# Fitting a minibinder to the loops of a STAS-like domain

This site, on a STAS-like domain-containing protein from Gammaproteobacteria, posed a mixed chemical problem. Exposed hydrophobic side chains lay among glycine-rich loops and polar groups, so a binder had to cover them without stranding hydrogen-bonding partners. All structures and binding outcomes here were computed, with no affinity measurements behind them.

Target: MSEKIAEFDIGIDFNAFPGGRFIADGPASGEEFRDQHLARLVAENDKVVIYFDNAMGYGSSFLEEAFGGLVRKKIIAREELLKKLDLRTEQDSVKNSVIEYIKKA

Starting 64-residue binder: MPPLTPEERRELERLFRRYGRRYPRFFRRQERRLRGPDFERYARSAYNFAVRAARDPDVVLAHP

Predicted structure:
């Protein structure tokens, strides 16, 4: 059995215009992205490749709820998540923020 | 999702003109999505994003 790798493109497979923190804030929230996609991806796969650069951009609340929220809600352990994620973006600030949110969650 | 009001639609159109000149490949792709059967959902997301980006300094654009 090969290592199971999933790829997910936020802008194409979820929404090109990510929203705020919670579902109550409107469509394409970090909560929605976490609960409908990320949780399953990290639970079912050995590696998860996330592409960021086909969405228009990201606010801190979206990123923190989606990625920090995986750890905060105990969906996956912090160190396991850091090893499992491959964050693909030309925007270093987005990548660094996601890593920081995971570490601080 | 409720459809955009006429005022919201005008604001979205202003966003697309401004950002489409600056990021033409990205917005050409999104325009095709906005012409599909989920137009109202994507239009609402685009409008909400534009409002958030204008008000929140923490929003990072993925396409400069």

Each mutant was made from the best binder so far, the reference, and compared with it.

## Helix 3 and the C-terminal loop

The first mutant, with tyrosine in place of Ala46, Arg52 and His63 and histidine in place of Leu61, was less likely to bind, by the model. No reliable complex emerged. Ala46 had touched the target's Phe17, so crowding there was one possibility.

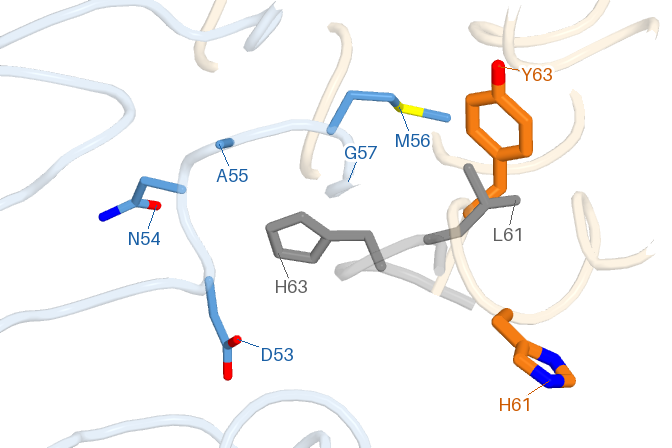
Tyr63 and His61 overlaid on the earlier pose near target Asp53 to Gly57, with old side chains gray, new ones orange and the target blue. In every panel, a dashed line is a polar contact in that particular model; the text goes by what most predictions agree on, which may be fewer bonds.

Tyrosine in place of both Arg41 and Ala62 was predicted to boost binding greatly, and this became the reference. Tyr41 traded a salt bridge with target Glu32 for hydrogen bonds to Glu32 and the Ala28 backbone, and rested against Pro27. Tyr62 kept alanine's backbone bond to target Met56, nestled among Phe52, Asp53, Tyr58, Gln91 and Val94, and hydrogen-bonded to Thr89. Rings tipped with hydroxyls plausibly suited both partly polar surfaces, though neither change was tested alone.

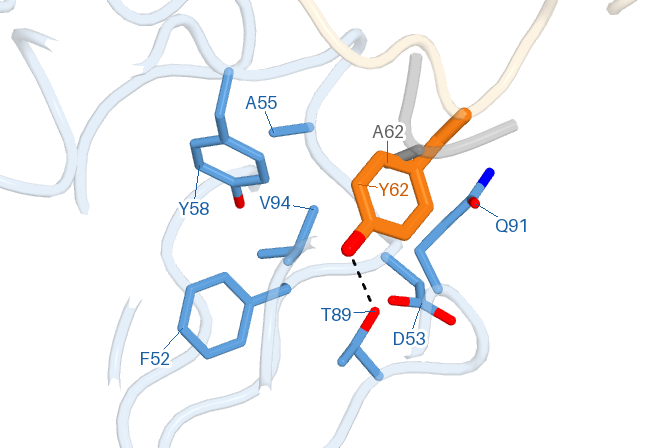
Tyrosine replacing Ala62, beside target Phe52, Tyr58, Thr89 and Val94.

## Helix 2 and the hydrophobic patch

With leucine in place of Pro24, predicted affinity rose, giving the next reference. Neither residue made lasting contact with the target. Removing proline may have steadied helix 2, and neighbouring Tyr23 gained a hydrogen bond to the target's Met56 backbone.

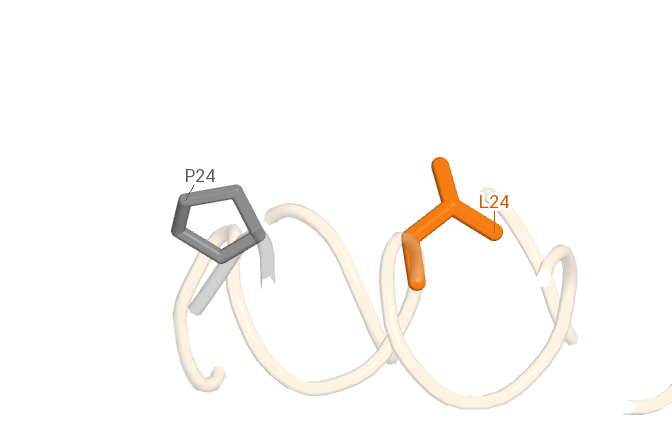
Leucine replacing Pro24, with the old binder overlaid on the new pose and no target residue close enough to draw.

Tyrosine in place of Phe49 made the modelled interaction much weaker. Phenylalanine had lain against target Phe17, Met56 and Gly57, whereas the mutant could not be placed with confidence. That largely nonpolar spot probably lacked room or a partner for a hydroxyl.

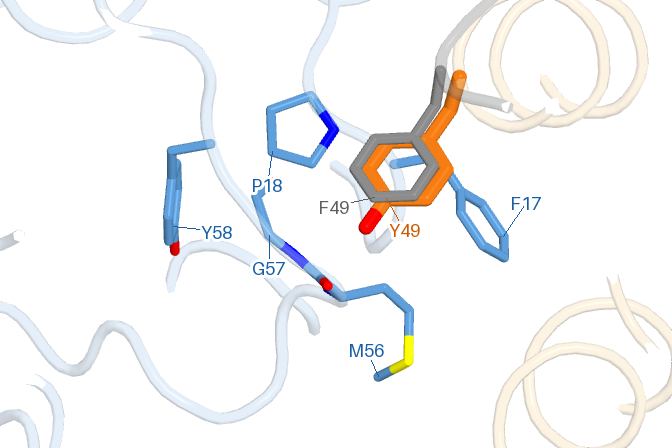
Tyrosine replacing Phe49, near target Phe17, Met56 and Gly57.

## The loop and its neighbouring helices

Arginine in place of Val59 was expected to reduce affinity sharply. Valine had sat against target Gly59, while arginine only grazed Tyr58. The binder's Val60 also lost its backbone bond to target Tyr58, suggesting that the long, charged side chain disturbed the pairing of the chains.

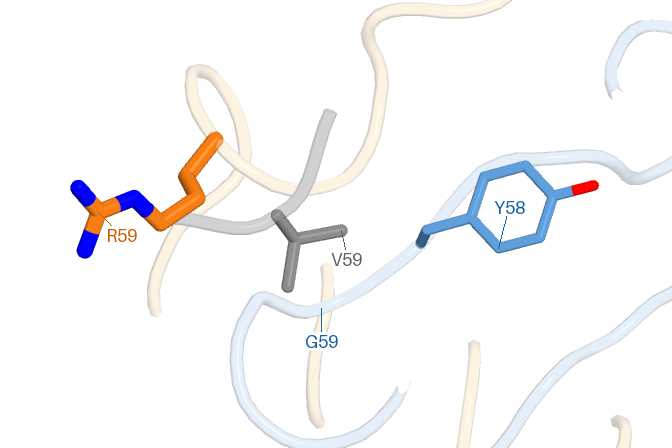
Arginine replacing Val59, by target Tyr58 and Gly59.

Predicted affinity fell steeply with methionine in place of Phe27 and glutamate in place of Tyr42. Both new residues touched target Phe17, and position 42 left Asn15. A carboxylate against that ring may have been costly, although the methionine could also have contributed.

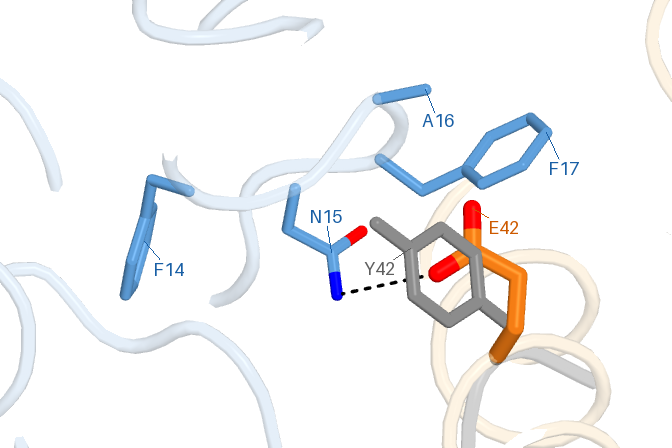
Glutamate replacing Tyr42, alongside target Asn15 and Phe17.

Leucine in place of Phe26, arginine in place of Tyr42, aspartate in place of Ala46 and glutamate in place of Val60 made binding far less likely, by the model. Arg42 hydrogen-bonded to the target's Phe14 backbone and Glu60 to its Ser93. However, Leu26 lost target Ala16, position 60 lost Gln91 and Val94, and Asp46 put charge against Phe17. The new bonds apparently could not repay the lost nonpolar cover.

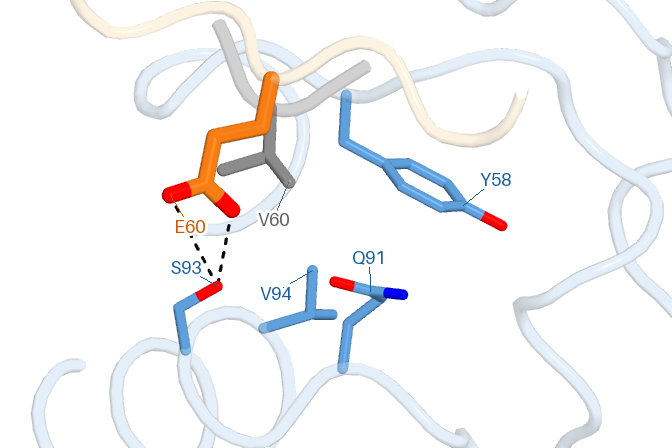
Glutamate replacing Val60, near target Gln91, Ser93 and Val94.

The modelled interaction weakened greatly with glutamine in place of Met1, lysine in place of Phe16, tryptophan in place of Ala46 and histidine in place of Tyr62. Gln1 and Trp46 kept their predecessors' partners, but Lys16 let go of target Phe17. His62 retained only target Asp53 and the Met56 backbone bond, perhaps being too small and polar for the pocket.

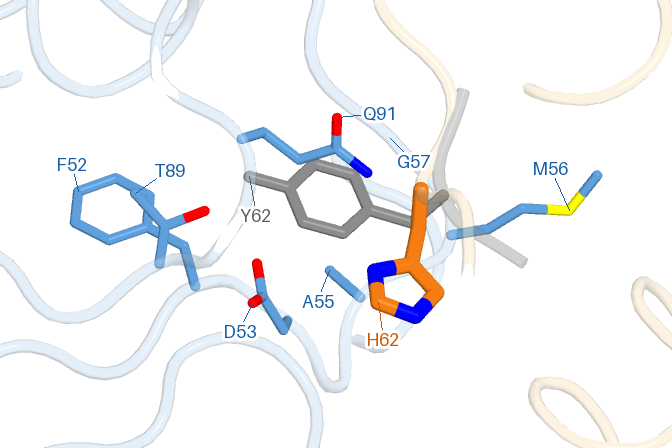
Histidine replacing Tyr62, among target Phe52, Asp53 and Thr89.

Tyrosine in place of Pro64 was predicted to diminish binding. Proline had had no steady partner, while tyrosine hydrogen-bonded to the side chain and backbone of target Asp53. The binder's Tyr62 also bonded to Asp53 but lost target Phe52, so it may have been drawn out of its deeper seat.

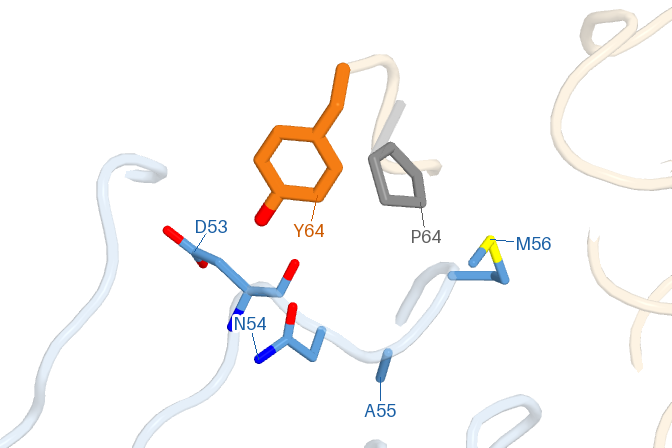
Tyrosine replacing Pro64, next to target Asp53 and Asn54.

## Positions 41, 42 and 62

Valine in place of both Tyr41 and Tyr62, tryptophan in place of Tyr42 and serine in place of Val59 were expected to reduce affinity heavily. The model found no dependable arrangement. Valine presumably lacked the reach, as well as the hydroxyl, to stand in for either tyrosine.

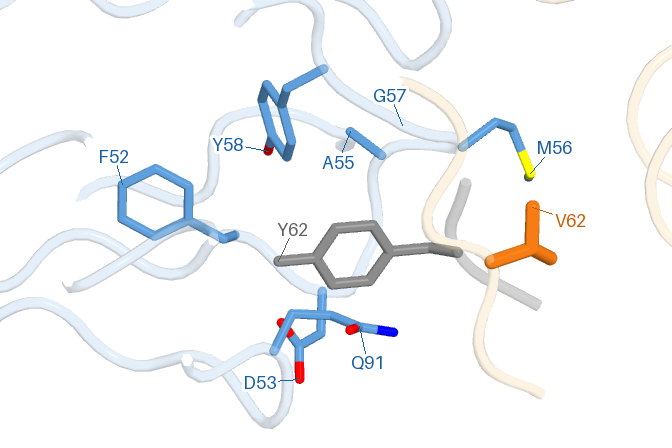
Valine replacing Tyr62, overlaid on the earlier pose near target Phe52, Asp53 and Tyr58.

With valine in place of Tyr23, arginine in place of Tyr41, alanine in place of Ser45 and phenylalanine in place of Tyr62, predicted affinity fell a long way. Phe62 still occupied the pocket and Arg41 restored the salt bridge to target Glu32. Yet all four changes removed hydroxyls, along with hydrogen bonds to target Met56, Ala28, Asn15 and Thr89 respectively, which together may explain the drop.

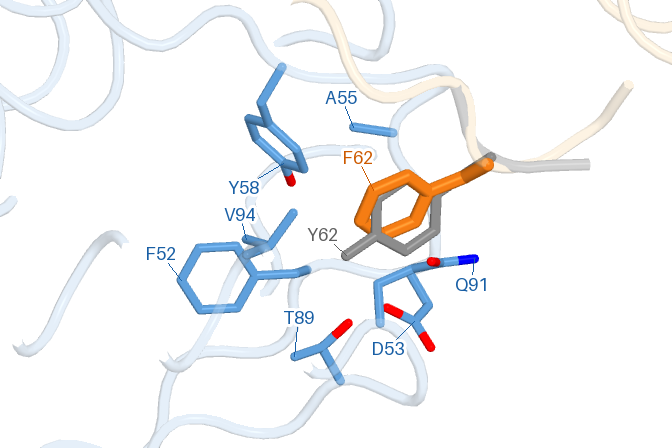
Phenylalanine replacing Tyr62, among target Phe52, Tyr58 and Thr89.

Leucine in place of Tyr19, serine in place of Arg35, alanine in place of Phe39 and phenylalanine in place of Tyr42 made the modelled interaction much stronger, and all four entered the reference. The first three positions had no steady target contact before or after. Position 42 moved from target Asn15 to Phe17, which the binder's Phe27 now also touched, plausibly tightening the aromatic cluster.

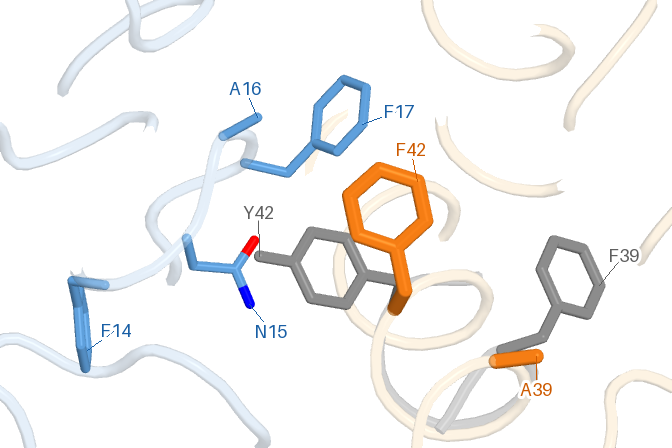
Phe42 and Ala39 replacing tyrosine and phenylalanine, near target Asn15 and Phe17.

Glutamine in place of Tyr41, with serine in place of Val59, left the binder much less likely to bind, by the model. No trustworthy complex was obtained. Val59 had only brushed the target in this reference, so losing the ring against target Pro27 seemed the likelier cause.

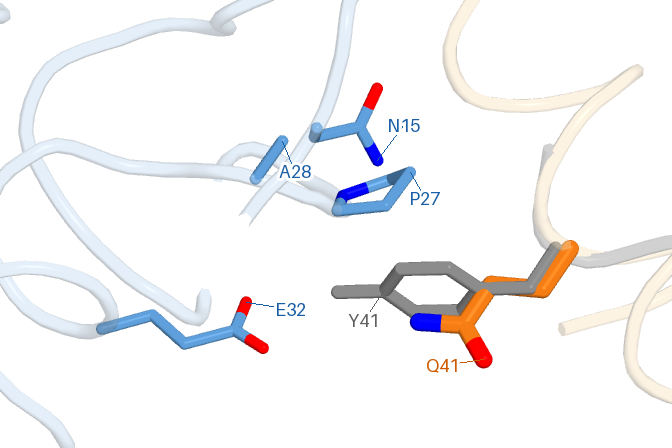
Glutamine replacing Tyr41, overlaid on the earlier pose by target Pro27, Ala28 and Glu32.

Arginine in place of Tyr41, alanine in place of Ser45, proline in place of Tyr62 and aspartate in place of His63 were predicted to diminish binding severely. The binder shifted, positions 41, 45 and 62 kept only glancing contacts, and 63 still had no steady partner. Proline has no backbone NH, which may have helped break the pairing with target Met56.

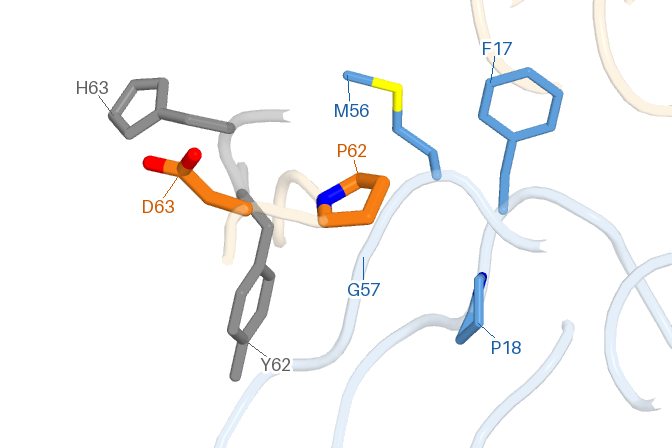
Pro62 and Asp63 replacing tyrosine and histidine near target Met56 and Gly57, with the old binder overlaid on the new pose.

Predicted affinity fell with tyrosine in place of Phe42 alone. Both rings touched target Phe17, so the contacts did not explain the difference, though a hydroxyl may have been costly to bury. This reversal gave Phe42 some credit for the earlier four-change gain.

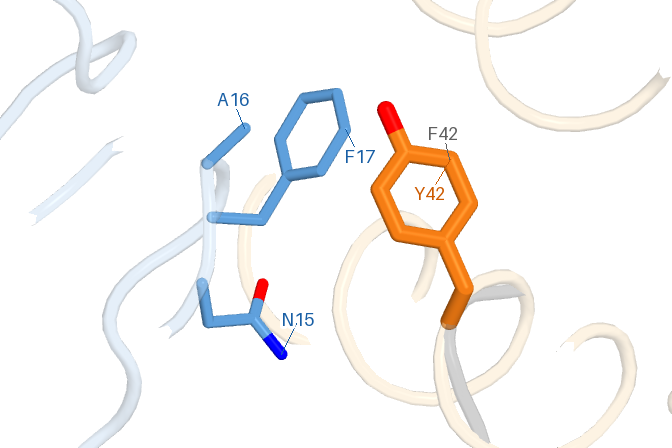
Tyrosine replacing Phe42, beside target Asn15, Ala16 and Phe17.

## The length of helix 3 and the tail

Tyrosine in place of Phe42, now with glutamate in place of Arg44, histidine in place of Arg52 and methionine in place of Asp58, was expected to reduce affinity greatly. Tyr42 moved from target Phe17 to Asn15, and His52 lost Gly19. Glu44 still touched target Pro27, and position 58 remained peripheral. Removing two arginines may also have been unfavorable near the target's acidic residues.

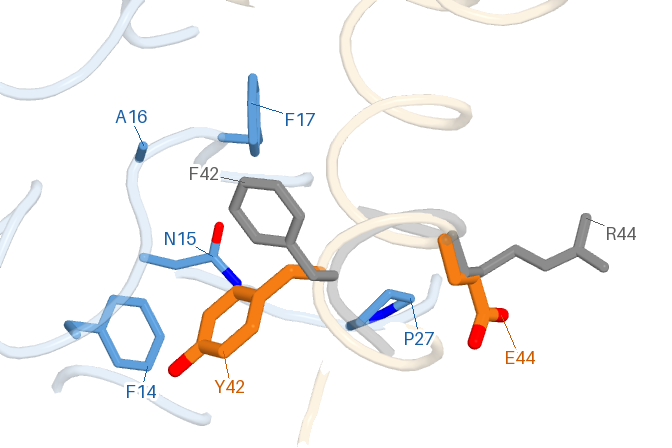
Tyr42 and Glu44 replacing phenylalanine and arginine, near target Asn15, Phe17 and Pro27.

Glutamine in place of Ala46 and Asn48, methionine in place of Val59 and tryptophan in place of Leu61 weakened the modelled interaction drastically. The binder's placement became uncertain. Every side chain had grown, so crowding was possible, including at position 46 against target Phe17.

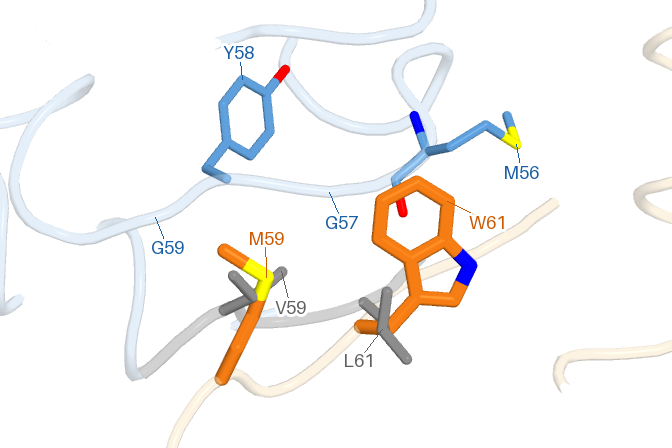
Trp61 and Met59 replacing leucine and valine, overlaid on the earlier pose along target Met56 to Gly59.

Proline in place of Leu24, arginine in place of Tyr41 and Ala43, and phenylalanine in place of Tyr62 brought a large fall in predicted affinity. Positions 24 and 43 stayed clear of the target. Arg41 formed its salt bridge and Phe62 filled the pocket, but hydrogen bonds to target Ala28 and Thr89 disappeared, again suggesting a role for the hydroxyls.

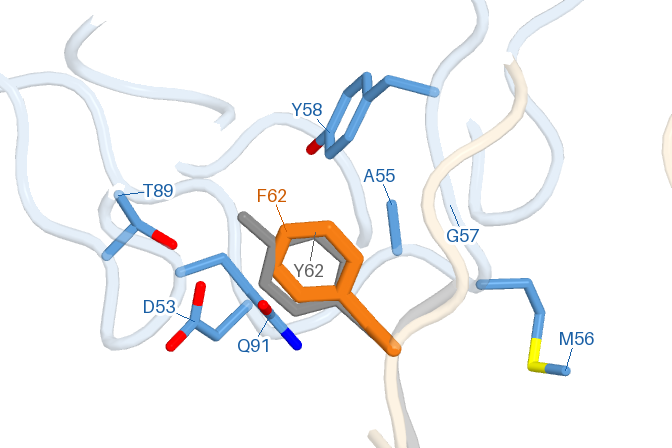
Phenylalanine replacing Tyr62, near target Asp53, Tyr58 and Thr89.

## What this surface asks of a binder

The best design carried Leu19, Leu24, Ser35, Ala39, Tyr41, Phe42 and Tyr62. By the model, it was far more likely to bind than the start, and its interface was confidently predicted.

Final binder: MPPLTPEERRELERLFRRLGRRYLRFFRRQERRLSGPDAEYFARSAYNFAVRAARDPDVVLYHP

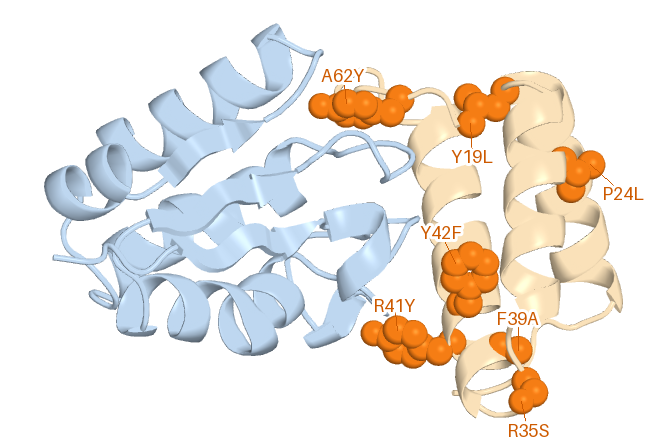
The final complex, with the target pale blue, the binder pale orange and side chains differing from the start as orange spheres.

The predictions favored nonpolar cover for target Phe17 and Met56, supplied largely by the binder's phenylalanines at 16, 26, 27, 42 and 49 and a small Ala46. Single changes supported hydroxyl-free rings at 42 and 49, and leucine over proline at 24.

They favored tyrosine where a ring and a hydrogen bond could both be used: binder position 41 at target Pro27, Ala28 and Glu32, and position 62 in the pocket by Phe52 and Thr89. That evidence came from combined changes, as did support for Ser45 bonding to target Asn15. The binder's loop also paired its backbone with target Met56 and Tyr58, with compact valines at 59 and 60.

The predictions disfavored charge against target Phe17, arginine at binder position 59, and extra hydrogen bonds gained at the expense of nonpolar contact.